Biochemist: The target is a DUF3912 family protein from Bacillaceae, possibly a single domain of it: MEFDIVGKKAYLKYGPHSYQLGIIGRNKQGNSTEYSLTIDDVIHIEVELKELVLVDVSFKDFHDWCEKNGYMRY

The starting antibody Fv, with heavy (HC) and light (LC) chains each numbered sequentially, is: VH: EVQLVESGGGLVQPGGSLRLSCAASGFSIRDYNIHWVRQAPGKGLEWVGLIDLFWGEIIYDPKFQDRATISADNSKNTAYLQMNSLRAEDTAVYYCAREDTNKLDYWGQGTLVTVSS VL: DIQMTQSPSSLSASVGDRVTITCRASRDVADILNWYQQKPGKAPKVLIYYADRLWEGVPSRFSGSGSGTDYTLTISSLQPEDFATYYCLQTFKAPFTFGQGTKVEIK

Modelled complex:
Amino acid sequence: MEFDIVGKKAYLKYGPHSYQLGIIGRNKQGNSTEYSLTIDDVIHIEVELKELVLVDVSFKDFHDWCEKNGYMRY
Amino acid sequence: EVQLVESGGGLVQPGGSLRLSCAASGFSIRDYNIHWVRQAPGKGLEWVGLIDLFWGEIIYDPKFQDRATISADNSKNTAYLQMNSLRAEDTAVYYCAREDTNKLDYWGQGTLVTVSS
Amino acid sequence: DIQMTQSPSSLSASVGDRVTITCRASRDVADILNWYQQKPGKAPKVLIYYADRLWEGVPSRFSGSGSGTDYTLTISSLQPEDFATYYCLQTFKAPFTFGQGTKVEIK
Repeated sequence: MEFDIVGKKAYLKYGPHSYQLGIIGRNKQGNSTEYSLTIDDVIHIEVELKELVLVDVSFKDFHDWCEKNGYMRY
Repeated sequence: EVQLVESGGGLVQPGGSLRLSCAASGFSIRDYNIHWVRQAPGKGLEWVGLIDLFWGEIIYDPKFQDRATISADNSKNTAYLQMNSLRAEDTAVYYCAREDTNKLDYWGQGTLVTVSS
Repeated sequence: DIQMTQSPSSLSASVGDRVTITCRASRDVADILNWYQQKPGKAPKVLIYYADRLWEGVPSRFSGSGSGTDYTLTISSLQPEDFATYYCLQTFKAPFTFGQGTKVEIK
């Protein structure tokens, strides 16, 4: 089964915008990270995948996606 | 079938040490967080800490940080809690629990640790 | 640390009663709040997560509500198997903390 984390609901575990629900988006080329979290359509935060909690996705499904896409910490 | 089984409890003297095991089956401990939670006789639940094997994080309640060590052996699908400098107030049933996305969805049956002289 | 205060500490109720248990956090936990049921000699079982989502196989008479710092577990029509101790847990910010528990007893 194939899914993408883009468009999923998530929040950050830490930082000044932690624990605020947002939507995962893909960053433009040249950003320091590949993904961002957009909170309330106005706050755009570049994120590392390990900082995210995806509300509607099991840890296993998220981790499988990460491994498939080369994001597993080695 | 998802199952967690704690072991390693028993009677220990104050100042002693004990290592508890949490053997998991039906899932890989790399895919979920493993929490340790304890409950003193007749008392409420108390969170001790967790291990996240996927990202390599271990988090403790600060009151245990200087004398608890959480670890895991992925090849045995087993997590561990080492407690040192045990005191009478550490007498409790110790549970391990699996976390999936902010919920502790499966728990072991617990193992009793009794600290007395 | 986020402190969780449950009310009441205990209650007596009859089968069929509507039971309400509250949990107050010392600060906002952003709905990342669980409810657990524990029977004597058994491990806890999750009932509710993310404040209002029912775990698999949990009867629909259980419901959760609330936001911010104030959360409620409701049992709409108490059944004999519901006599237990109930705990809230915040898993929003470590150290994760339980409420002190609410014991529901037969009247």

Structural biologist: Every structure and change in binding here is predicted, not measured.

Biochemist: Assume HC D31E is introduced. Is binding predicted to drop?

Structural biologist: No, it's predicted to stay level. In CDR-H1, glutamate keeps aspartate's salt bridge to target K60 and backbone hydrogen bond to H63, though it no longer packs against K60. It also leaves a negative charge near target D64, so the electrostatics change little.

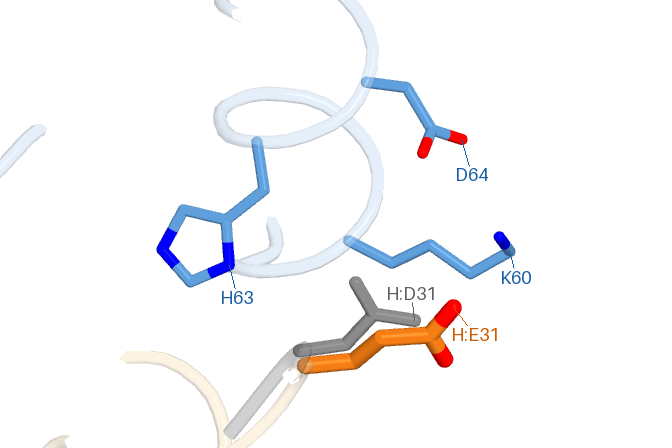
HC D31E beside target K60, H63 and D64, with the old side chain gray, the new one orange and target residues blue. These views use one predicted model apiece and draw its polar contacts as dashes; a bond that most other predictions lack is treated as absent in the text.

Biochemist: Could HC F54R boost predicted affinity?

Structural biologist: No, predicted binding is about the same. The CDR-H2 phenylalanine rests against target H63, C66 and E67, whereas arginine lies against F59. HC W55 picks up target Y74 while HC D31 loses its hold on K60 and H63, so gains may offset losses. The template stays.

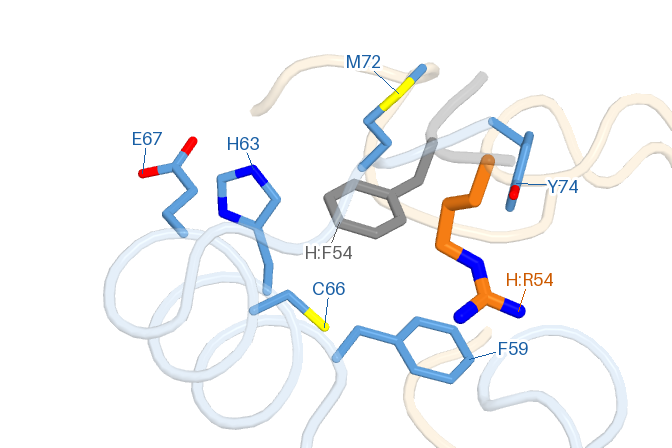
HC F54R with target F59, H63, C66 and E67.

Biochemist: I'm tempted to drop HC F54Y/D100R from the panel. Would I miss a better binder?

Structural biologist: No, predicted binding falls sharply, and the complex can't be placed reliably. In the template, HC D100 of CDR-H3 sits against target S58 and hydrogen-bonds to the F59 backbone. A long, positive arginine might disrupt that, but I can't separate its effect from the tyrosine's.

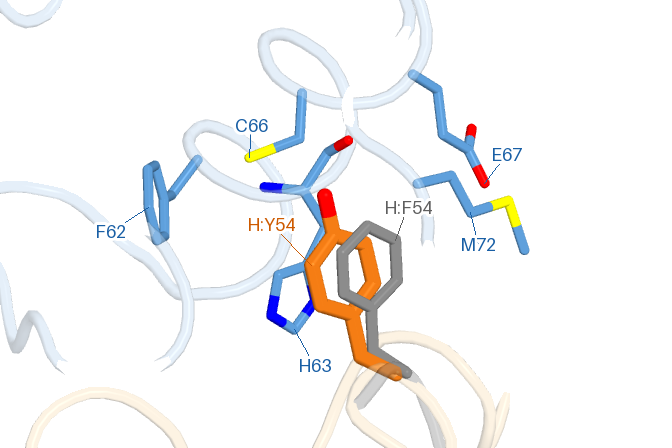
HC F54Y laid onto the template's pose, near target H63, C66 and E67.

Biochemist: Suppose we make HC F54W/E99Q. Is binding predicted to weaken?

Structural biologist: No, it's predicted to rise, making this the new template. Tryptophan keeps target H63 and C66, trades E67 for M72 and forms a backbone-to-backbone hydrogen bond with Y74. In CDR-H3, glutamine packs against target F59 as glutamate did. HC D52 gains a salt bridge to target K13, while HC D31 loses its own to K60. Both a broader ring and a neutral neighbor for F59 could help.

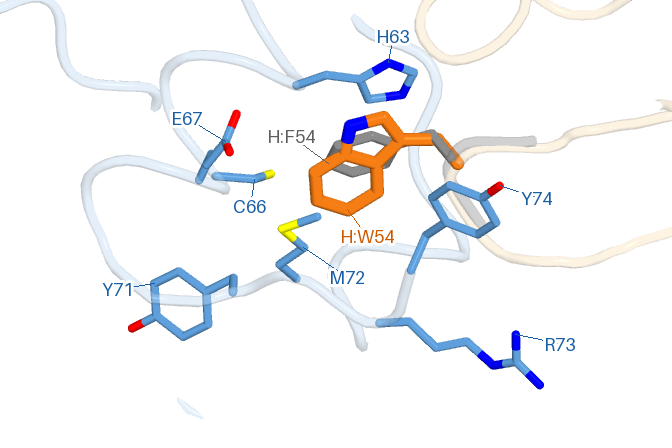
HC F54W among target H63, C66, M72 and Y74.

Biochemist: Could HC Y32V/G56V strengthen modelled binding?

Structural biologist: No, the prediction is weaker binding. The CDR-H1 tyrosine lies against target F59 and K60, but valine only grazes F59. At HC 56, glycine brushes target R73, whereas valine packs against Y74. The HC D31 hydrogen bond and HC D52 salt bridge disappear. Lost ring contact or a less flexible CDR-H2 could be responsible.

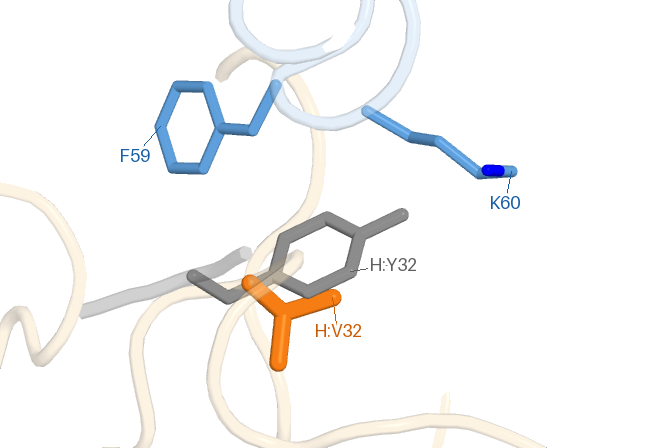
HC Y32V beside target F59 and K60.

Biochemist: If I skip HC D31L, do I miss an improvement?

Structural biologist: Yes, it's predicted to bind better and becomes the template. Leucine gives up target K60 but keeps the backbone hydrogen bond to H63 and now packs against that histidine. The pose shifts, bringing HC W55 onto target F62, HC T101 onto V57 and LC A30 onto L21. A nonpolar side chain seems to suit this helix face better than an acid.

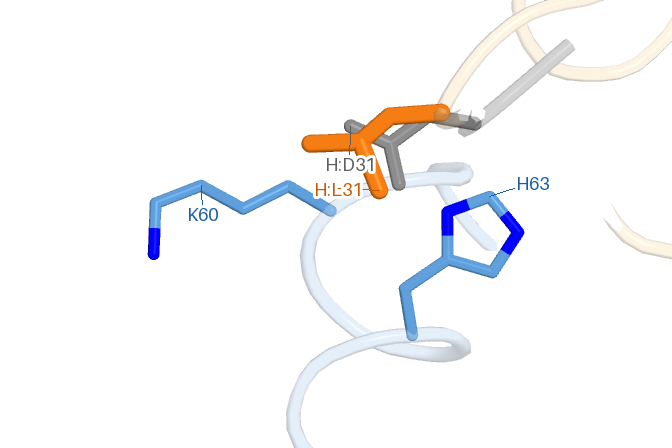
HC D31L beside target K60 and H63.

Biochemist: Assume HC T101G and LC F92L go in together. Does predicted binding drop?

Structural biologist: Yes, it's predicted to drop steeply. The CDR-H3 threonine packs against target V57 and S58, while glycine, lacking a side chain, only skims L54 and F59. In CDR-L3, leucine keeps phenylalanine's packing with target Y11 and Y19 but loses the backbone hydrogen bond to Y11. This pair alone can't show which matters more.

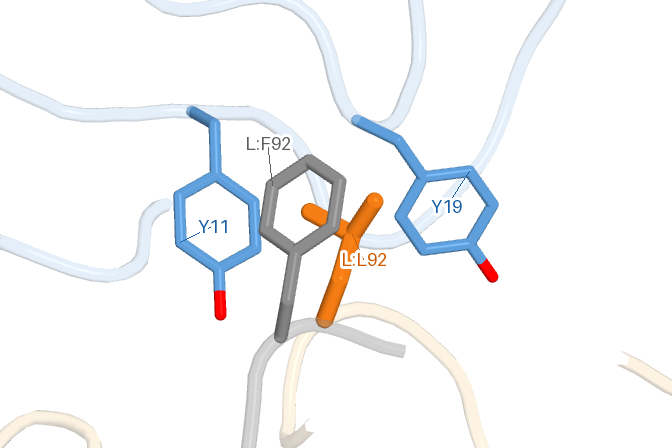
LC F92L with target Y11 and Y19.

Biochemist: Might HC Y32D/I59R raise computed affinity?

Structural biologist: No, it's expected to lower it. Aspartate contacts target F59, as tyrosine did. At HC 59 in CDR-H2, a glancing contact with target K13 gives way to equally faint ones with Y14 and Y19. The contacts don't explain the decline, although putting an acid against a nonpolar ring may be costly.

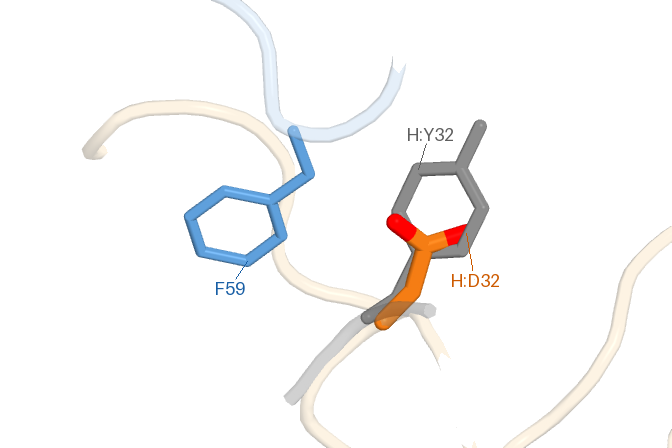
HC Y32D beside target F59.

Biochemist: Would leaving out HC W55S with LC F92M cost me a better binder?

Structural biologist: No, modelled binding is far weaker. The CDR-H2 tryptophan covers target L49, K50 and F62, while little serine makes only fleeting contacts. Methionine lets go of target Y11 and Y19, forming a backbone hydrogen bond to S18 instead. The pose moves, and HC E57 loses its salt bridge to target K13. Removing either ring could contribute.

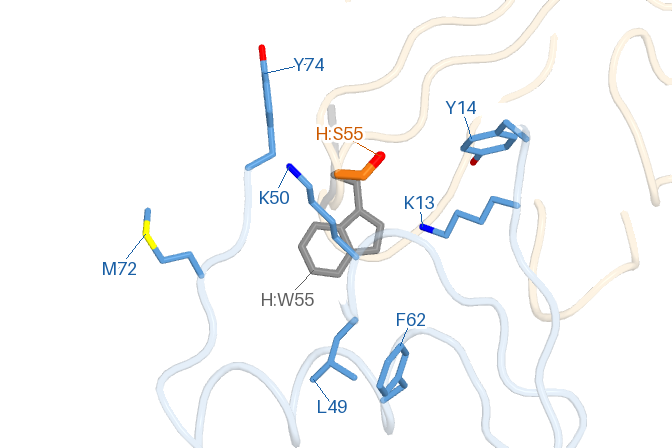
HC W55S with target L49, K50 and F62.

Biochemist: Say we introduce HC T101M. Is binding predicted to fall?

Structural biologist: No, it's predicted to hold steady. Methionine lies against target V57 and S58 just as threonine does, and LC I32 slips off V55. The longer side chain finds no new partner, and the template is unchanged.

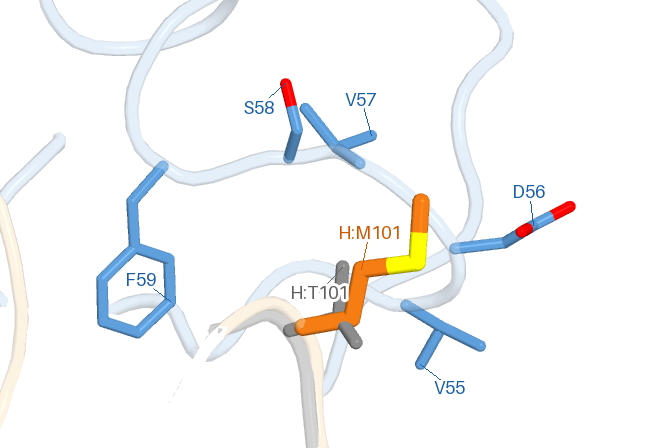
HC T101M along target V55 to F59.

Biochemist: Could LC F92L alone improve predicted binding?

Structural biologist: No, it's predicted to reduce binding greatly. Leucine again reaches target Y11 and Y19 without the backbone hydrogen bond. Across the interface, HC L31, N33 and W55 lose target H63, F59 and F62, respectively. I infer that the phenyl ring helps seat the whole antibody. This mutation could account for the earlier loss with HC T101G, leaving glycine's own effect unknown.

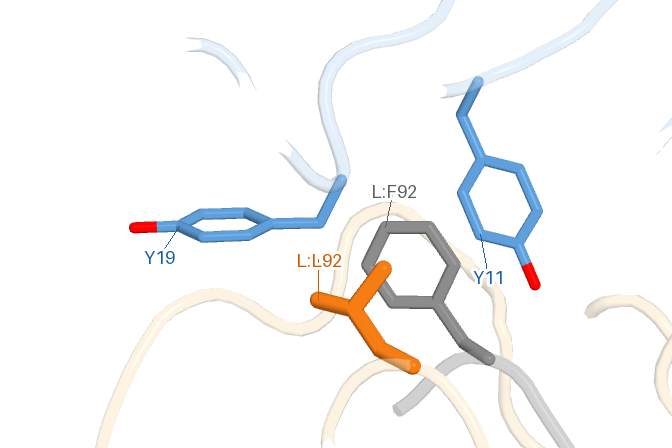
LC F92L on its own, beside target Y11 and Y19.

Biochemist: I'm inclined to drop HC R30V with LC F92Y. Would I be overlooking a better binder?

Structural biologist: No, predicted binding is much worse. In CDR-H1, valine replaces a like-charge encounter with target R73 by packing against it, which looks favorable. But tyrosine loses phenylalanine's contacts with target Y11 and only brushes Y19 and a few other residues. Its hydroxyl may fit poorly, though the two mutations aren't separated.

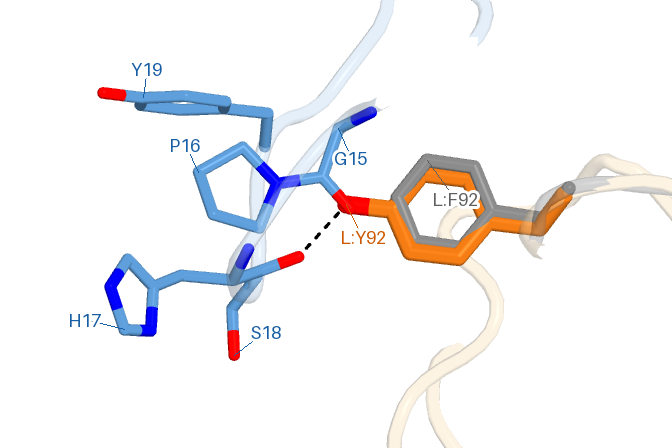
LC F92Y near target S18 and Y19, with the old binder laid onto the new pose.

Biochemist: Assume LC F92D is introduced. Is binding predicted to drop?

Structural biologist: Yes, the predicted drop is large. Aspartate loses target Y11 and only grazes K13 and Y19. The pose shifts, and HC L31, N33 and W55 again lose their helix contacts. A short, charged side chain presumably can't replace a nonpolar ring against the target's tyrosines.

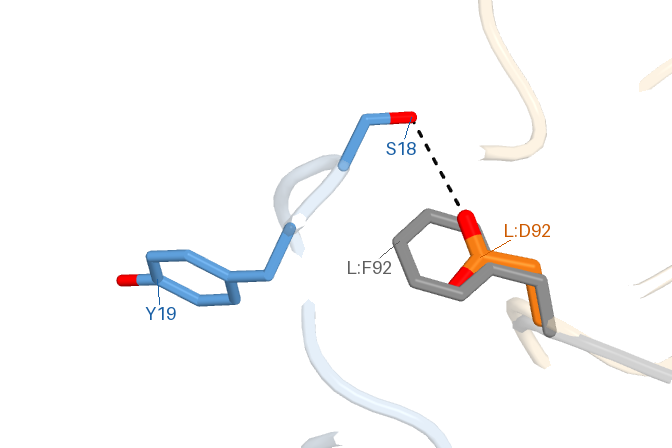
LC F92D near target S18 and Y19, with the old binder laid onto the new pose.

Biochemist: Could HC N33K/T101M boost modelled affinity?

Structural biologist: Yes, it's predicted to, and it becomes the template. In CDR-H1, lysine packs against target F59 as asparagine did, and methionine keeps V57 and S58. HC N102 gains a hydrogen bond to the target D56 backbone, while HC E57 loses one to Y14. Since T101M alone is level, the gain probably comes from lysine or the combination. A cation–π interaction with F59 is conceivable, but unproven.

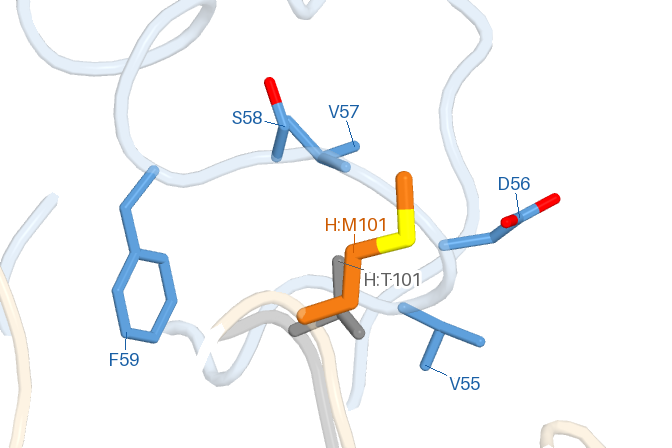
HC T101M in the double mutant, along target V55 to F59.

Biochemist: If I cut HC W55Q with LC I32T from the panel, do I lose a better binder?

Structural biologist: No, computed binding declines sharply. Tryptophan spans target L49, K50, F62 and R73, whereas glutamine just skims R73. In CDR-L1, isoleucine leans on target Y11, but threonine finds no stable partner. The new HC N102 hydrogen bond goes too. Both mutations replace hydrophobic bulk with something smaller and polar, so either may be responsible.

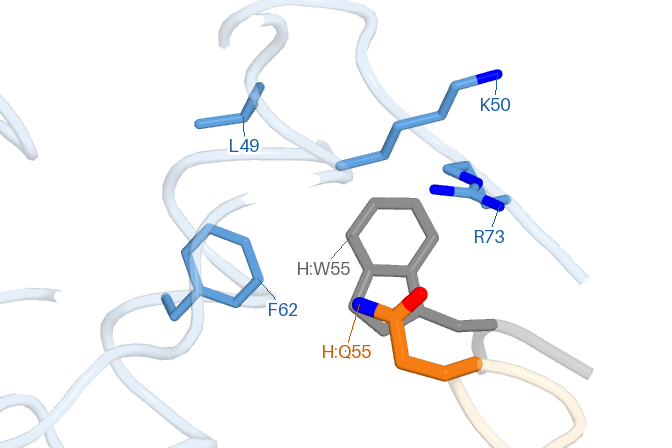
HC W55Q with target L49, K50, F62 and R73.

Biochemist: Suppose HC R30L goes in. Is binding predicted to suffer?

Structural biologist: No, it's predicted to stay level, so the template stands. Arginine only brushes target R73 and Y74, and leucine only R73. The position seems too peripheral for its charge to matter much.

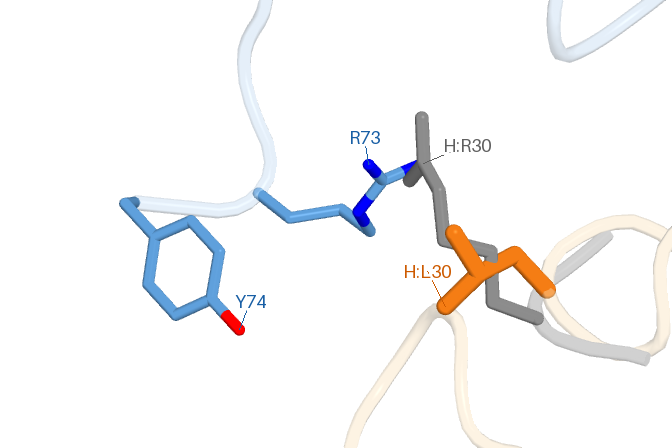
HC R30L near target R73 and Y74.

Biochemist: Could HC M101F with LC R53H tighten computed binding?

Structural biologist: No, predicted binding hardly moves. Phenylalanine adds target D56 to methionine's contacts with V57 and S58. In CDR-L2, histidine replaces arginine's salt bridge to that same D56 with a hydrogen bond. The changes may cancel, or both may be minor. Neither is carried forward.

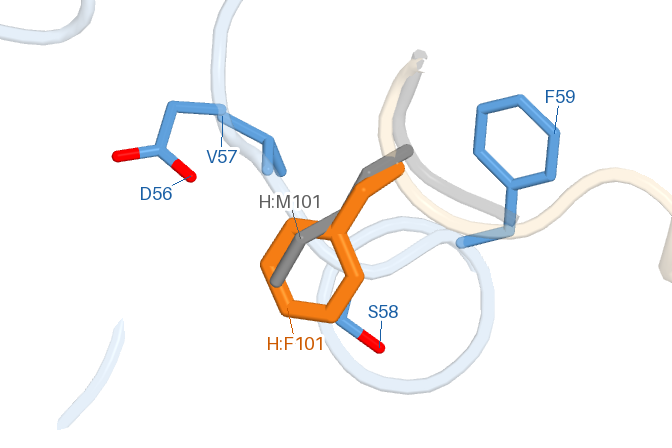
HC M101F along target D56 to F59.

Biochemist: I'm tempted to drop HC Y32A with LC R53M. Would that mean missing a better binder?

Structural biologist: No, it's predicted to bind about the same. Alanine retains tyrosine's contact with target F59, and HC L31 and R98 close in on that ring as HC K33 leaves it. Methionine forfeits the salt bridge to target D56 without finding another partner. Neither the tyrosine ring nor that bridge looks essential here, perhaps because other contacts compensate.

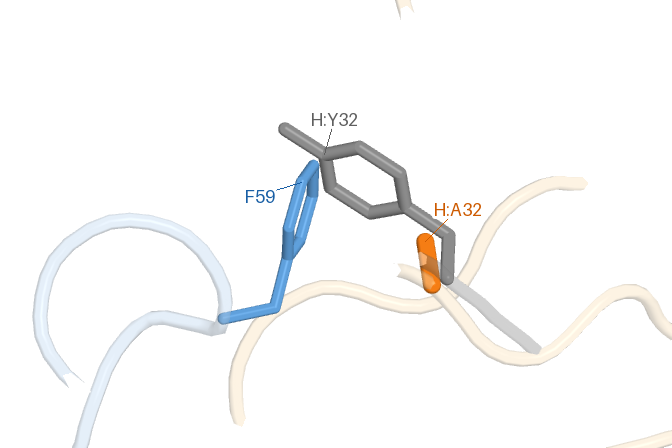
HC Y32A beside target F59.

Biochemist: Which design comes out best overall?

Structural biologist: The template carrying HC D31L/N33K/F54W/E99Q/T101M, with LC unchanged. It has a confidently modelled interface and is predicted to bind far better than the start: VH: EVQLVESGGGLVQPGGSLRLSCAASGFSIRLYKIHWVRQAPGKGLEWVGLIDLWWGEIIYDPKFQDRATISADNSKNTAYLQMNSLRAEDTAVYYCARQDMNKLDYWGQGTLVTVSS VL: DIQMTQSPSSLSASVGDRVTITCRASRDVADILNWYQQKPGKAPKVLIYYADRLWEGVPSRFSGSGSGTDYTLTISSLQPEDFATYYCLQTFKAPFTFGQGTKVEIK

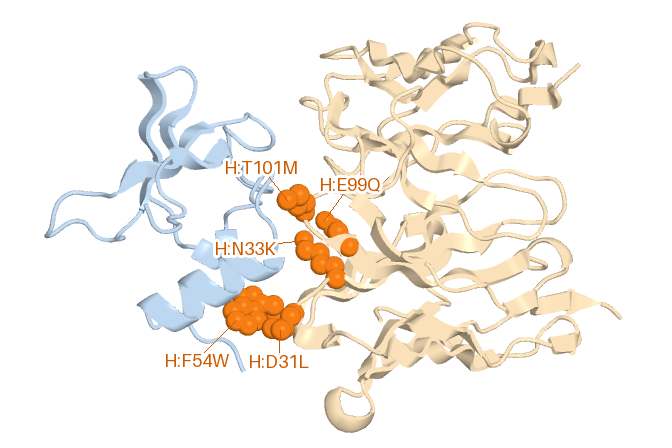
The final complex, with the target pale blue, the binder pale orange and side chains that differ from the start as orange spheres.

Biochemist: So what does this target want from a binder?

Structural biologist: The predictions favor aromatic packing on two surfaces. Against the target's loop tyrosines Y11 and Y19, the clearest preference is phenylalanine at LC 92, supported by LC I32 and K93. On the helical side, they favor tryptophan at HC 55 over target L49, K50 and F62, and leucine rather than an acid at HC 31 against H63. Tryptophan at HC 54, covering target F62, H63, C66 and R73, is favored together with glutamine at HC 99.

Around target F59, the best predicted design places HC Y32, Q99 and K33, the lysine tested only alongside M101. It also keeps HC D100 hydrogen-bonded to the F59 backbone, and HC E57 paired with target K13. There appears to be more freedom at HC 30, LC 53 and HC 101, where threonine, methionine and phenylalanine all pack against target V57 and S58.

The predictions argue most directly against replacing LC F92. They also discourage small or polar residues at HC 55, arginine at HC 100 and an acid at HC 32, though each of those warnings rests on double mutants.